# Reshaping a minibinder for a STAS domain, swap by swap

The starting design is a 94-residue minibinder that rests two helices against a STAS domain-containing protein. All structures and binding effects here are computed predictions, not laboratory measurements.

Target sequence: MPPADRINLTEVEGVKVVRFHDRQLFDERTVREVAEQIAVSLPNDGSRIKMVLDFSDVSLISSTLLSKLILLQRRVDASHGKMRLCELSPVLQQVFRTSNLDRLFGIDRDLRSALEVLQLV

Starting binder: SEEEEDEKYYIRLLGGASSVLADMAREIEEAKRRGASKEKIERLERTARRFFESEVRRAEYLKRVYKGEGRRGVREALRSLRRRYRELRRKARE

Folding the sequences together gives this model.
């Protein structure tokens, strides 16, 4: 059986926009497949990575997913690019605040705001 | 060292998981207060159980890998996860 498509990938003016098909991102297989599909979508040619992760359909995430997001942020930084997160539910916003992750990630209310920030890079 | 800083981050992420369990417990209480169906409450409990089990599995792995202060930090995170889940179970029965 082929692996399920876990992400929807689009591009808006040079910015990759990732949305998630699963509402809950904590199952180990789901988290692994999400991380792999994001990684495959990124350029390997030294170009700057500009991307948005849109959490509008996500209600729950695991510490494993969060650790993979930290690694993703580091890869984006190494490319001299920028990554934004948006549409975090109130529960997810609280997770980021209590874990001190709000300093590590750029977080915007919605996709439009995130795209505006990325156009300045 | 950078490895020790990474360990602190990953342990802190488990602390976030404990916060999620606390929120799930509140969600169950509110659902019961609103008269939600038995099936809805059972679904919420099942999701909480699966999430808790996933986080414990991650924490047990980190406990085997980390030493010294890191291992103690993971042990504390595990205790918090288990405490939050016990509280959730109790509230679900009330």
């Amino acid at each position: 059986m082929p692996p399920a498509d876990r992400i929807n990938l689009t591009e808006v003016e040079g910015v990759k926009v990732v949305r998630f098909h699963d509402r809950q991102l904590f199952d180990e297989r789901t988290v692994r497949e999400v991380a792999e599909q994001i990684a495959v979508s990124l350029p390997n040619d030294g170009s700057r990575i500009k991307m948005v992760l849109d959490f509008s359909d996500v209600s729950l995430i695991s510490s494993t997913l969060l650790s993979k997001l930290i690694l993703l942020q580091r890869r984006v930084d190494a490319s001299h690019g920028k990554m934004r997160l948006c549409e975090l539910s109130p529960v997810l916003q609280q997770v980021f605040r209590t874990s001190n992750l709000d300093r590590l990630f750029g977080i915007d209310r919605d996709l439009r705001s995130a795209l505006e920030v990325l156009q300045l890079v | 060292s950078e490895e020790e800083e990474d360990e602190k981050y990953y342990i802190r992420l488990l602390g976030g998981a404990s916060s999620v369990l606390a929120d799930m417990a509140r969600e169950i209480e509110e659902a019961k207060r609103r008269g939600a169906s038995k099936e809805k409450i059972e679904r919420l409990e099942r999701t909480a159980r699966r999430f808790f089990e996933s986080e414990v599995r991650r924490a047990e792995y980190l406990k085997r890998v980390y030493k010294g202060e890191g291992r103690r930090g993971v042990r504390e995170a595990l205790r918090s996860l288990r405490r939050r889940y016990r509280e959730l179970r109790r509230k679900a029965r009330e």

On binder helix 1, L13 nestles among target S63, L66, S67, I70 and L101, while D6 forms a salt bridge with target R74. Helix 2 covers the target loops bearing F26 and L60, and its R57 pairs with target E28.

Each mutant is made from, and compared with, the best design so far, called the reference.

## 1. F51I

Q: What does isoleucine do in place of F51 on helix 2?

A: Predicted binding is sharply reduced. F51 lies against target F26, L60 and S62, whereas the mutant cannot be placed reliably. A branched side chain may be a poor substitute for the flat ring.

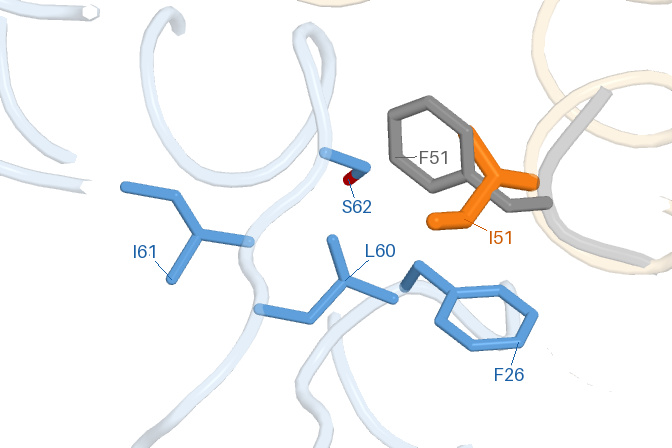
F51I overlaid on the earlier pose, with the old side chain gray, the new one orange, and target F26, L60, I61 and S62 blue. Each close-up shows one of several predicted models, with close polar atoms joined by dashes; the description keeps to bonds found in a majority of the models.

## 2. R58S

Q: How does shortening R58 on helix 2 to serine fare?

A: The score is about level, so the reference stays. Arginine only grazes target S63, T64 and S67, and serine's hydrogen bond to T64 brings no evident gain.

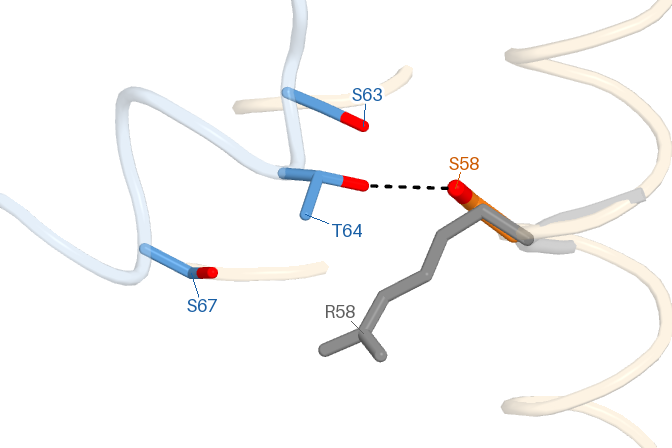
R58S beside target S63, T64 and S67.

## 3. F51Y

Q: What if binder F51 becomes tyrosine?

A: This mutant scores above the reference and replaces it. The ring still meets target F26, L60 and S62, and a hydrogen bond forms to the backbone of target I61. The added hydroxyl probably helps by reaching a polar partner without sacrificing packing.

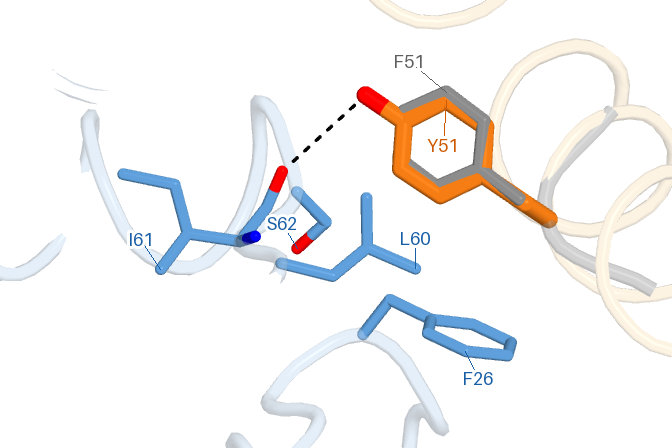
F51Y with target F26, L60, I61 and S62.

## 4. G16A

Q: What comes of swapping G16 on helix 1 for alanine?

A: Predicted binding is improved, and A16 is carried forward. Glycine scarcely reaches target V95, T98 and S99, while alanine's methyl rests on T98. It may fill a small gap and also steady the helix.

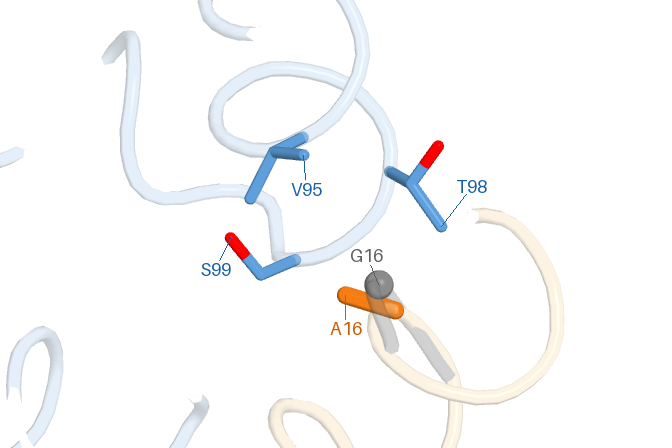
G16A near target V95, T98 and S99.

## 5. E55Y

Q: How does tyrosine compare with E55 on helix 2?

A: It is far inferior by the score. Glutamate sits against target S62 and S63, hydrogen-bonding to both the backbone and side chain of S63. The mutant has no dependable pose, suggesting that a carboxylate suits the start of this target helix better than a bulky ring.

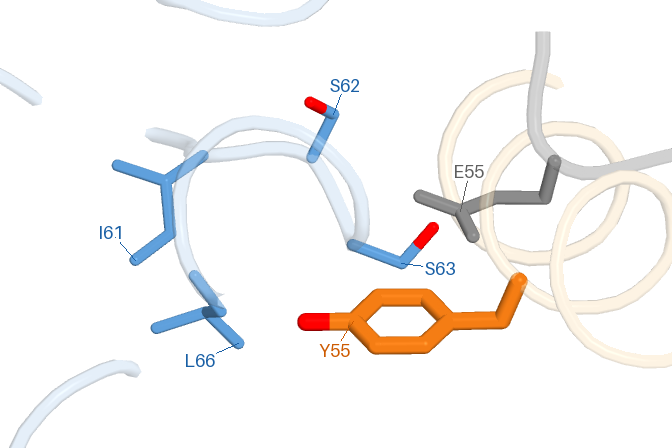
E55Y beside target I61, S62, S63 and L66.

## 6. A16H

Q: What happens when binder A16 grows to histidine?

A: A much weaker binder is expected. Histidine trades packing on target T98 for packing and a hydrogen bond at target S99. Binder Y51 loses its bond to target I61, and binder R12 leaves target N100, so the larger ring may shift the interface.

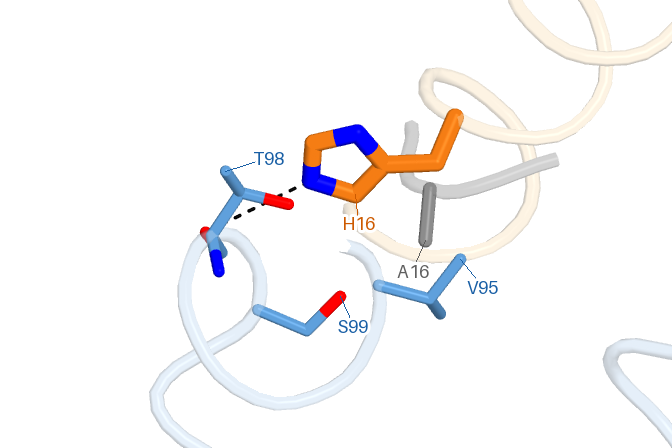
A16H with target V95, T98 and S99.

## 7. R58H

Q: And histidine in place of binder R58?

A: Predicted binding is essentially unchanged, and arginine stays. Histidine keeps the contact with target T64 and adds packing and a hydrogen bond at target S63. Binder Y9 gains target L104, but binder Y51 loses its backbone bond, perhaps cancelling the gains.

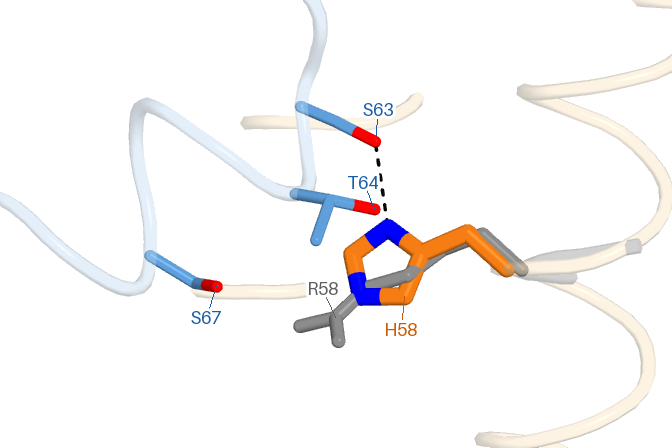
R58H near target S63, T64 and S67.

## 8. Y9L

Q: What does leucine do in place of Y9 on helix 1?

A: The predicted effect is positive, making this the reference. Tyrosine leans on target L101, whereas leucine reaches target I70 and L104. Binder L13 also gains target I70, though binder R12 loses target N100. The smaller side chain plausibly fits this nonpolar patch better.

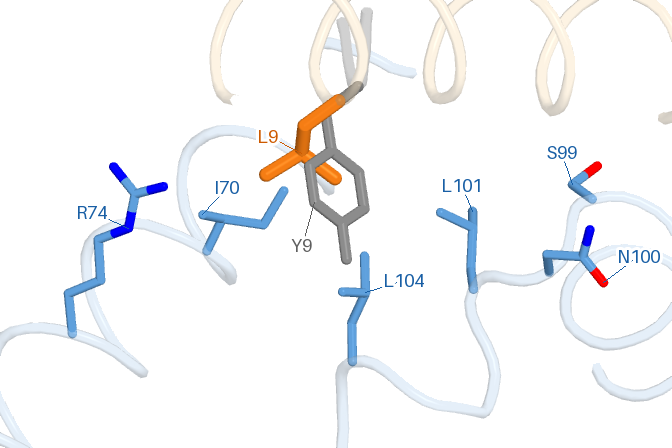
Y9L among target residues including I70, L101 and L104.

## 9. E55Y

Q: With L9 in the binder, how does E55Y fare?

A: Again it scores far below the reference. Glutamate's hydrogen bonds to target S63 give way to an uncertain pose, so the change on helix 1 does not compensate.

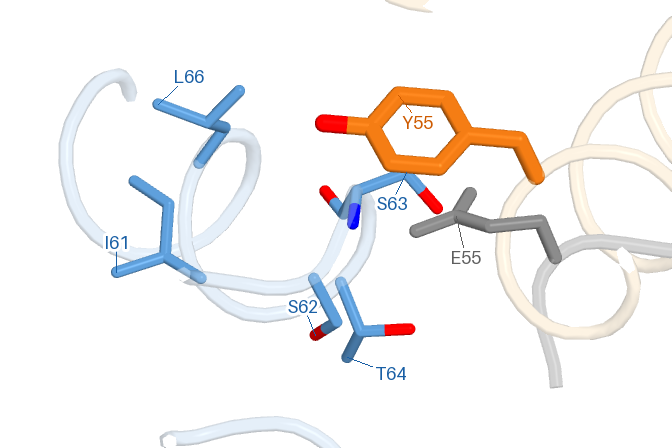
E55Y with target I61, S62, S63, T64 and L66.

## 10. L9F, R12E and R58D

Q: What do L9F, R12E and R58D do together?

A: Predicted binding falls steeply. Binder F9 keeps target I70 and L104 and adds L101, while E12, like arginine, only brushes target S99 and N100. Binder D58 exchanges packing on target S63 and T64 for a hydrogen bond to T64, and binder E55 loses its S63 packing. Turning two positive charges negative may matter, but no swap can be singled out.

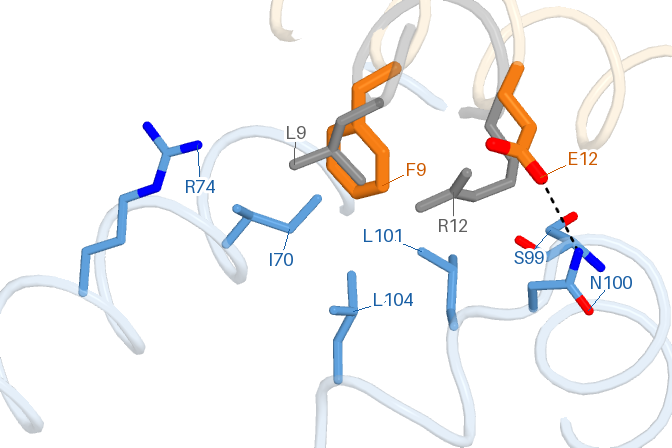
L9F and R12E near target I70, S99, N100, L101 and L104.

## 11. D23N, R50V and E55D

Q: How about D23N on helix 1 with R50V and E55D on helix 2?

A: The predicted effect is strongly negative, with no trustworthy pose. In the reference, D23 grazes target V91, R50 lies on target F26, and E55 bonds to target S63. Aspartate may be too short for those bonds, though the other swaps could also be responsible.

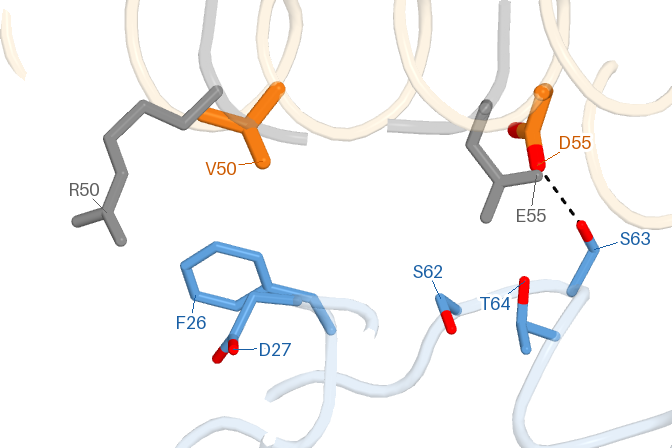
E55D and R50V with target F26, D27, S62, S63 and T64.

## 12. E55M

Q: What if binder E55 becomes methionine?

A: The mutant scores far below the reference, and its placement is uncertain. Methionine has similar reach but no carboxylate, which points to the importance of glutamate's polar contacts with target S63.

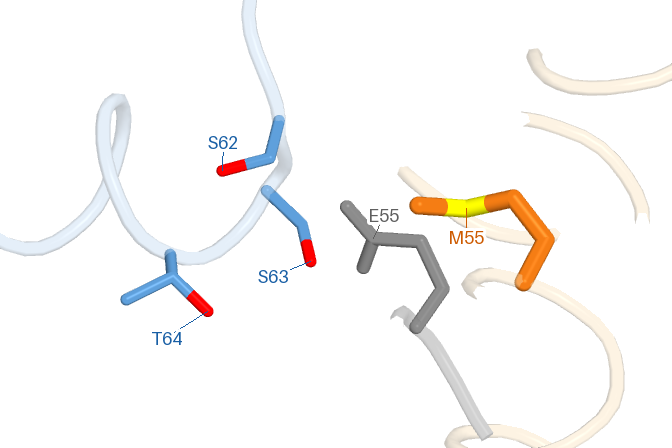
E55M beside target S62, S63 and T64.

## 13. T47L

Q: How does leucine fare in place of T47 on helix 2?

A: The score hardly moves, so threonine stays. Leucine turns glancing contacts with target Q24, F26 and L60 into fuller packing. The contacts do not explain why this brings no gain.

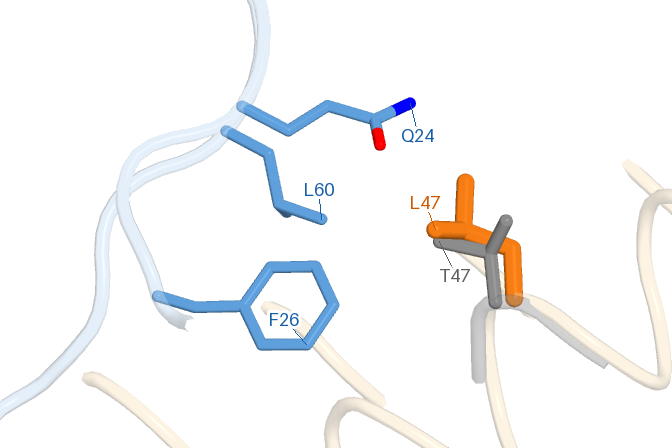
T47L near target Q24, F26 and L60.

## 14. R12F, Y51I and R58L

Q: What follows from combining R12F, Y51I and R58L?

A: This is expected to be a much weaker binder, and no reliable pose emerges. The swaps remove Y51's ring and its bond to target I61, along with arginines near target S99 and T64. The result echoes F51I, although position 51 is not isolated here.

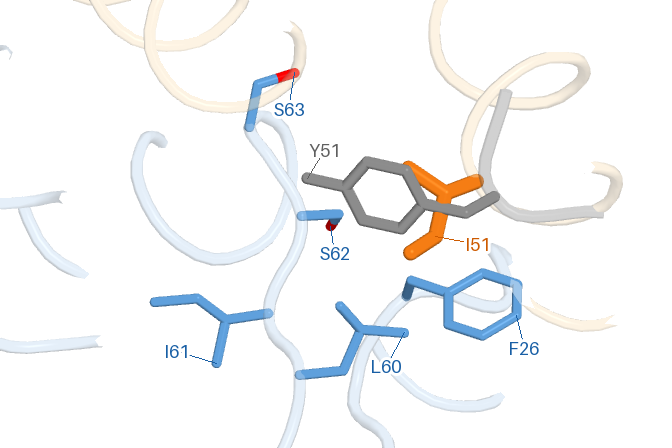
Y51I overlaid on the earlier pose, with target F26, L60, I61, S62 and S63.

## 15. L13V

Q: What does trimming L13 on helix 1 to valine do?

A: Predicted binding is about the same, and leucine remains. Valine keeps target S63, L66 and L101 but gives up S67 and I70. Binder L9 loses target L104, and binder Y51 its backbone bond. New packing by binder Y10 on target I70 and binder R12 on target N100 may compensate.

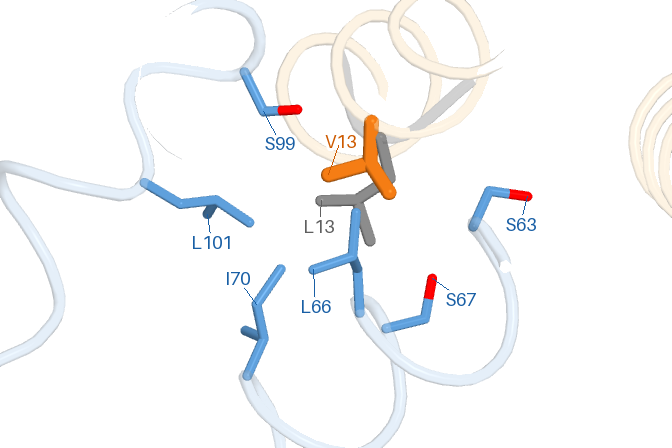
L13V among target S63, L66, S67, I70 and L101.

## 16. Y10S

Q: What if Y10 on helix 1 shrinks to serine?

A: The predicted effect is roughly neutral, and the swap is not kept. Tyrosine rests on target S67, while serine finds no lasting partner, so the ring's contact seems to contribute little.

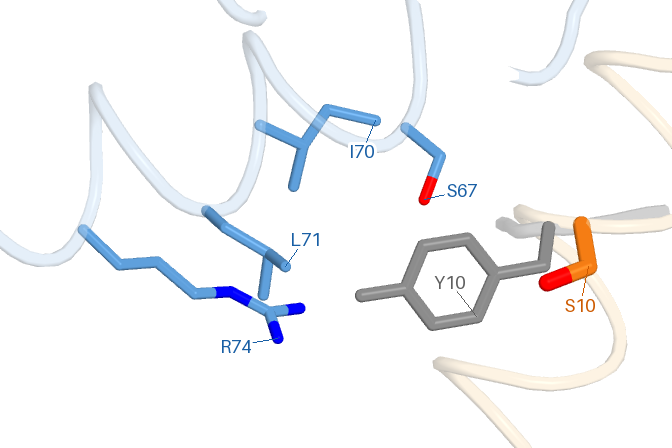
Y10S with target S67, I70, L71 and R74.

## 17. Y10M, V20M and D23L

Q: How do Y10M, V20M and D23L fare together on helix 1?

A: The mutant is superior by the score and becomes the reference. M10 retains the contact with target S67. M20 settles on target L60 and V95, which valine only skims, and L23 meets target V91 and Q94, where aspartate just grazes V91. Binder L9 loses target L104. Better coverage of nonpolar surface is a likely reason, but the credit belongs to the set.

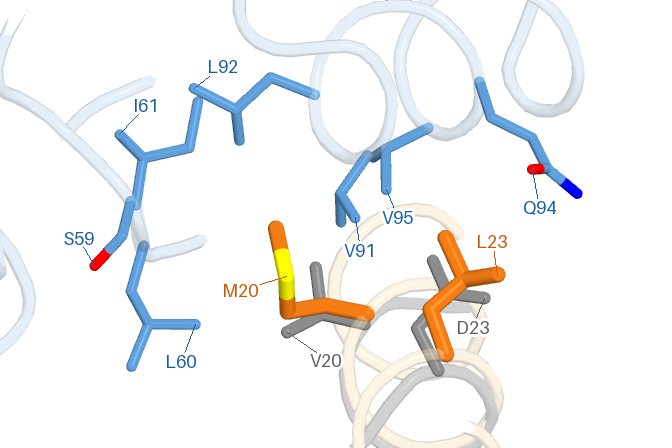
V20M and D23L near target residues including L60, V91, Q94 and V95.

## 18. D6H

Q: What does histidine do in place of D6 on helix 1?

A: It scores about level with the reference, which stays. The salt bridge to target R74 fades to a faint touch, suggesting that this charge pair adds little.

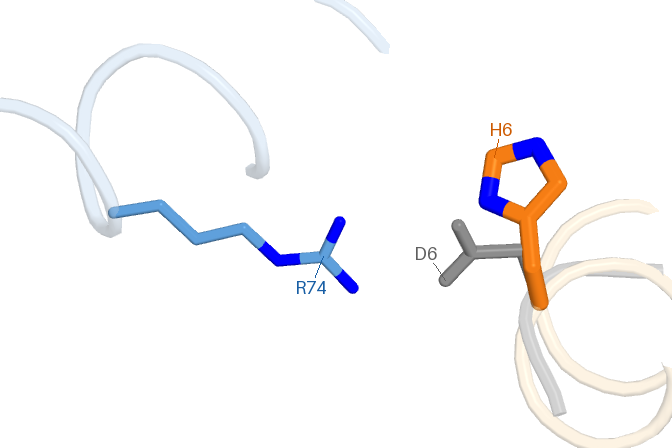
D6H beside target R74.

## 19. M20F, E55Y and R57H

Q: What comes of combining M20F, E55Y and R57H?

A: Predicted binding is greatly reduced. Binder F20 adds target V91 to L60 and V95, and here Y55 keeps the hydrogen bonds to target S63. However, H57 loses the salt bridge to target E28, and binder M10, L13 and Y51 lose target S67, S63 and L60, respectively. The new rings may unsettle the wider fit, but their effects cannot be separated.

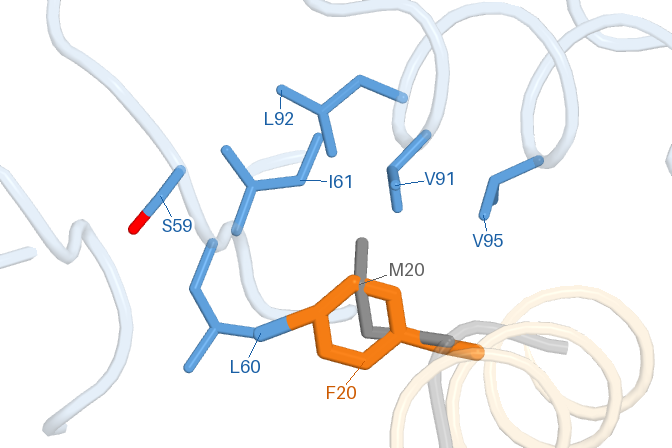
M20F among target residues including L60, V91 and V95.

## The final design

The best design is mutant 17, which carries Y9L, Y10M, G16A, V20M, D23L and F51Y. It scores far above the start, and its interface is confidently predicted.

Final binder: SEEEEDEKLMIRLLGAASSMLALMAREIEEAKRRGASKEKIERLERTARRYFESEVRRAEYLKRVYKGEGRRGVREALRSLRRRYRELRRKARE

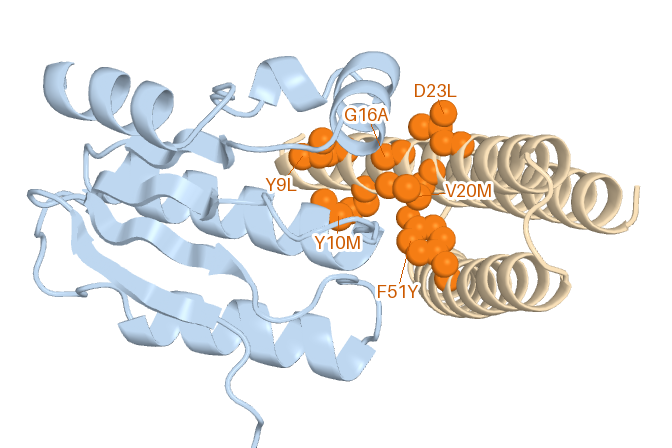
The final complex, with the target pale blue, the binder pale orange, and side chains that differ from the start as orange spheres.

## What this target wants

On binder helix 2, the predictions favor an aromatic ring at 51 against target F26 and L60, preferably tyrosine, which also bonds to the target backbone. They favor glutamate at 55, facing target S63.

On helix 1, they favor leucine at 9 near target I70, leucine or valine at 13, and a small alanine at 16. Methionines at 10 and 20 with leucine at 23 are favored as a group, extending packing toward target V91 and V95.

Binder positions 6, 10, 47 and 58 tolerate the single swaps tried, and extra contacts alone do not guarantee a better score. The predictions argue against isoleucine at 51, histidine at 16, replacing E55, and combining L9F with acidic residues at 12 and 58.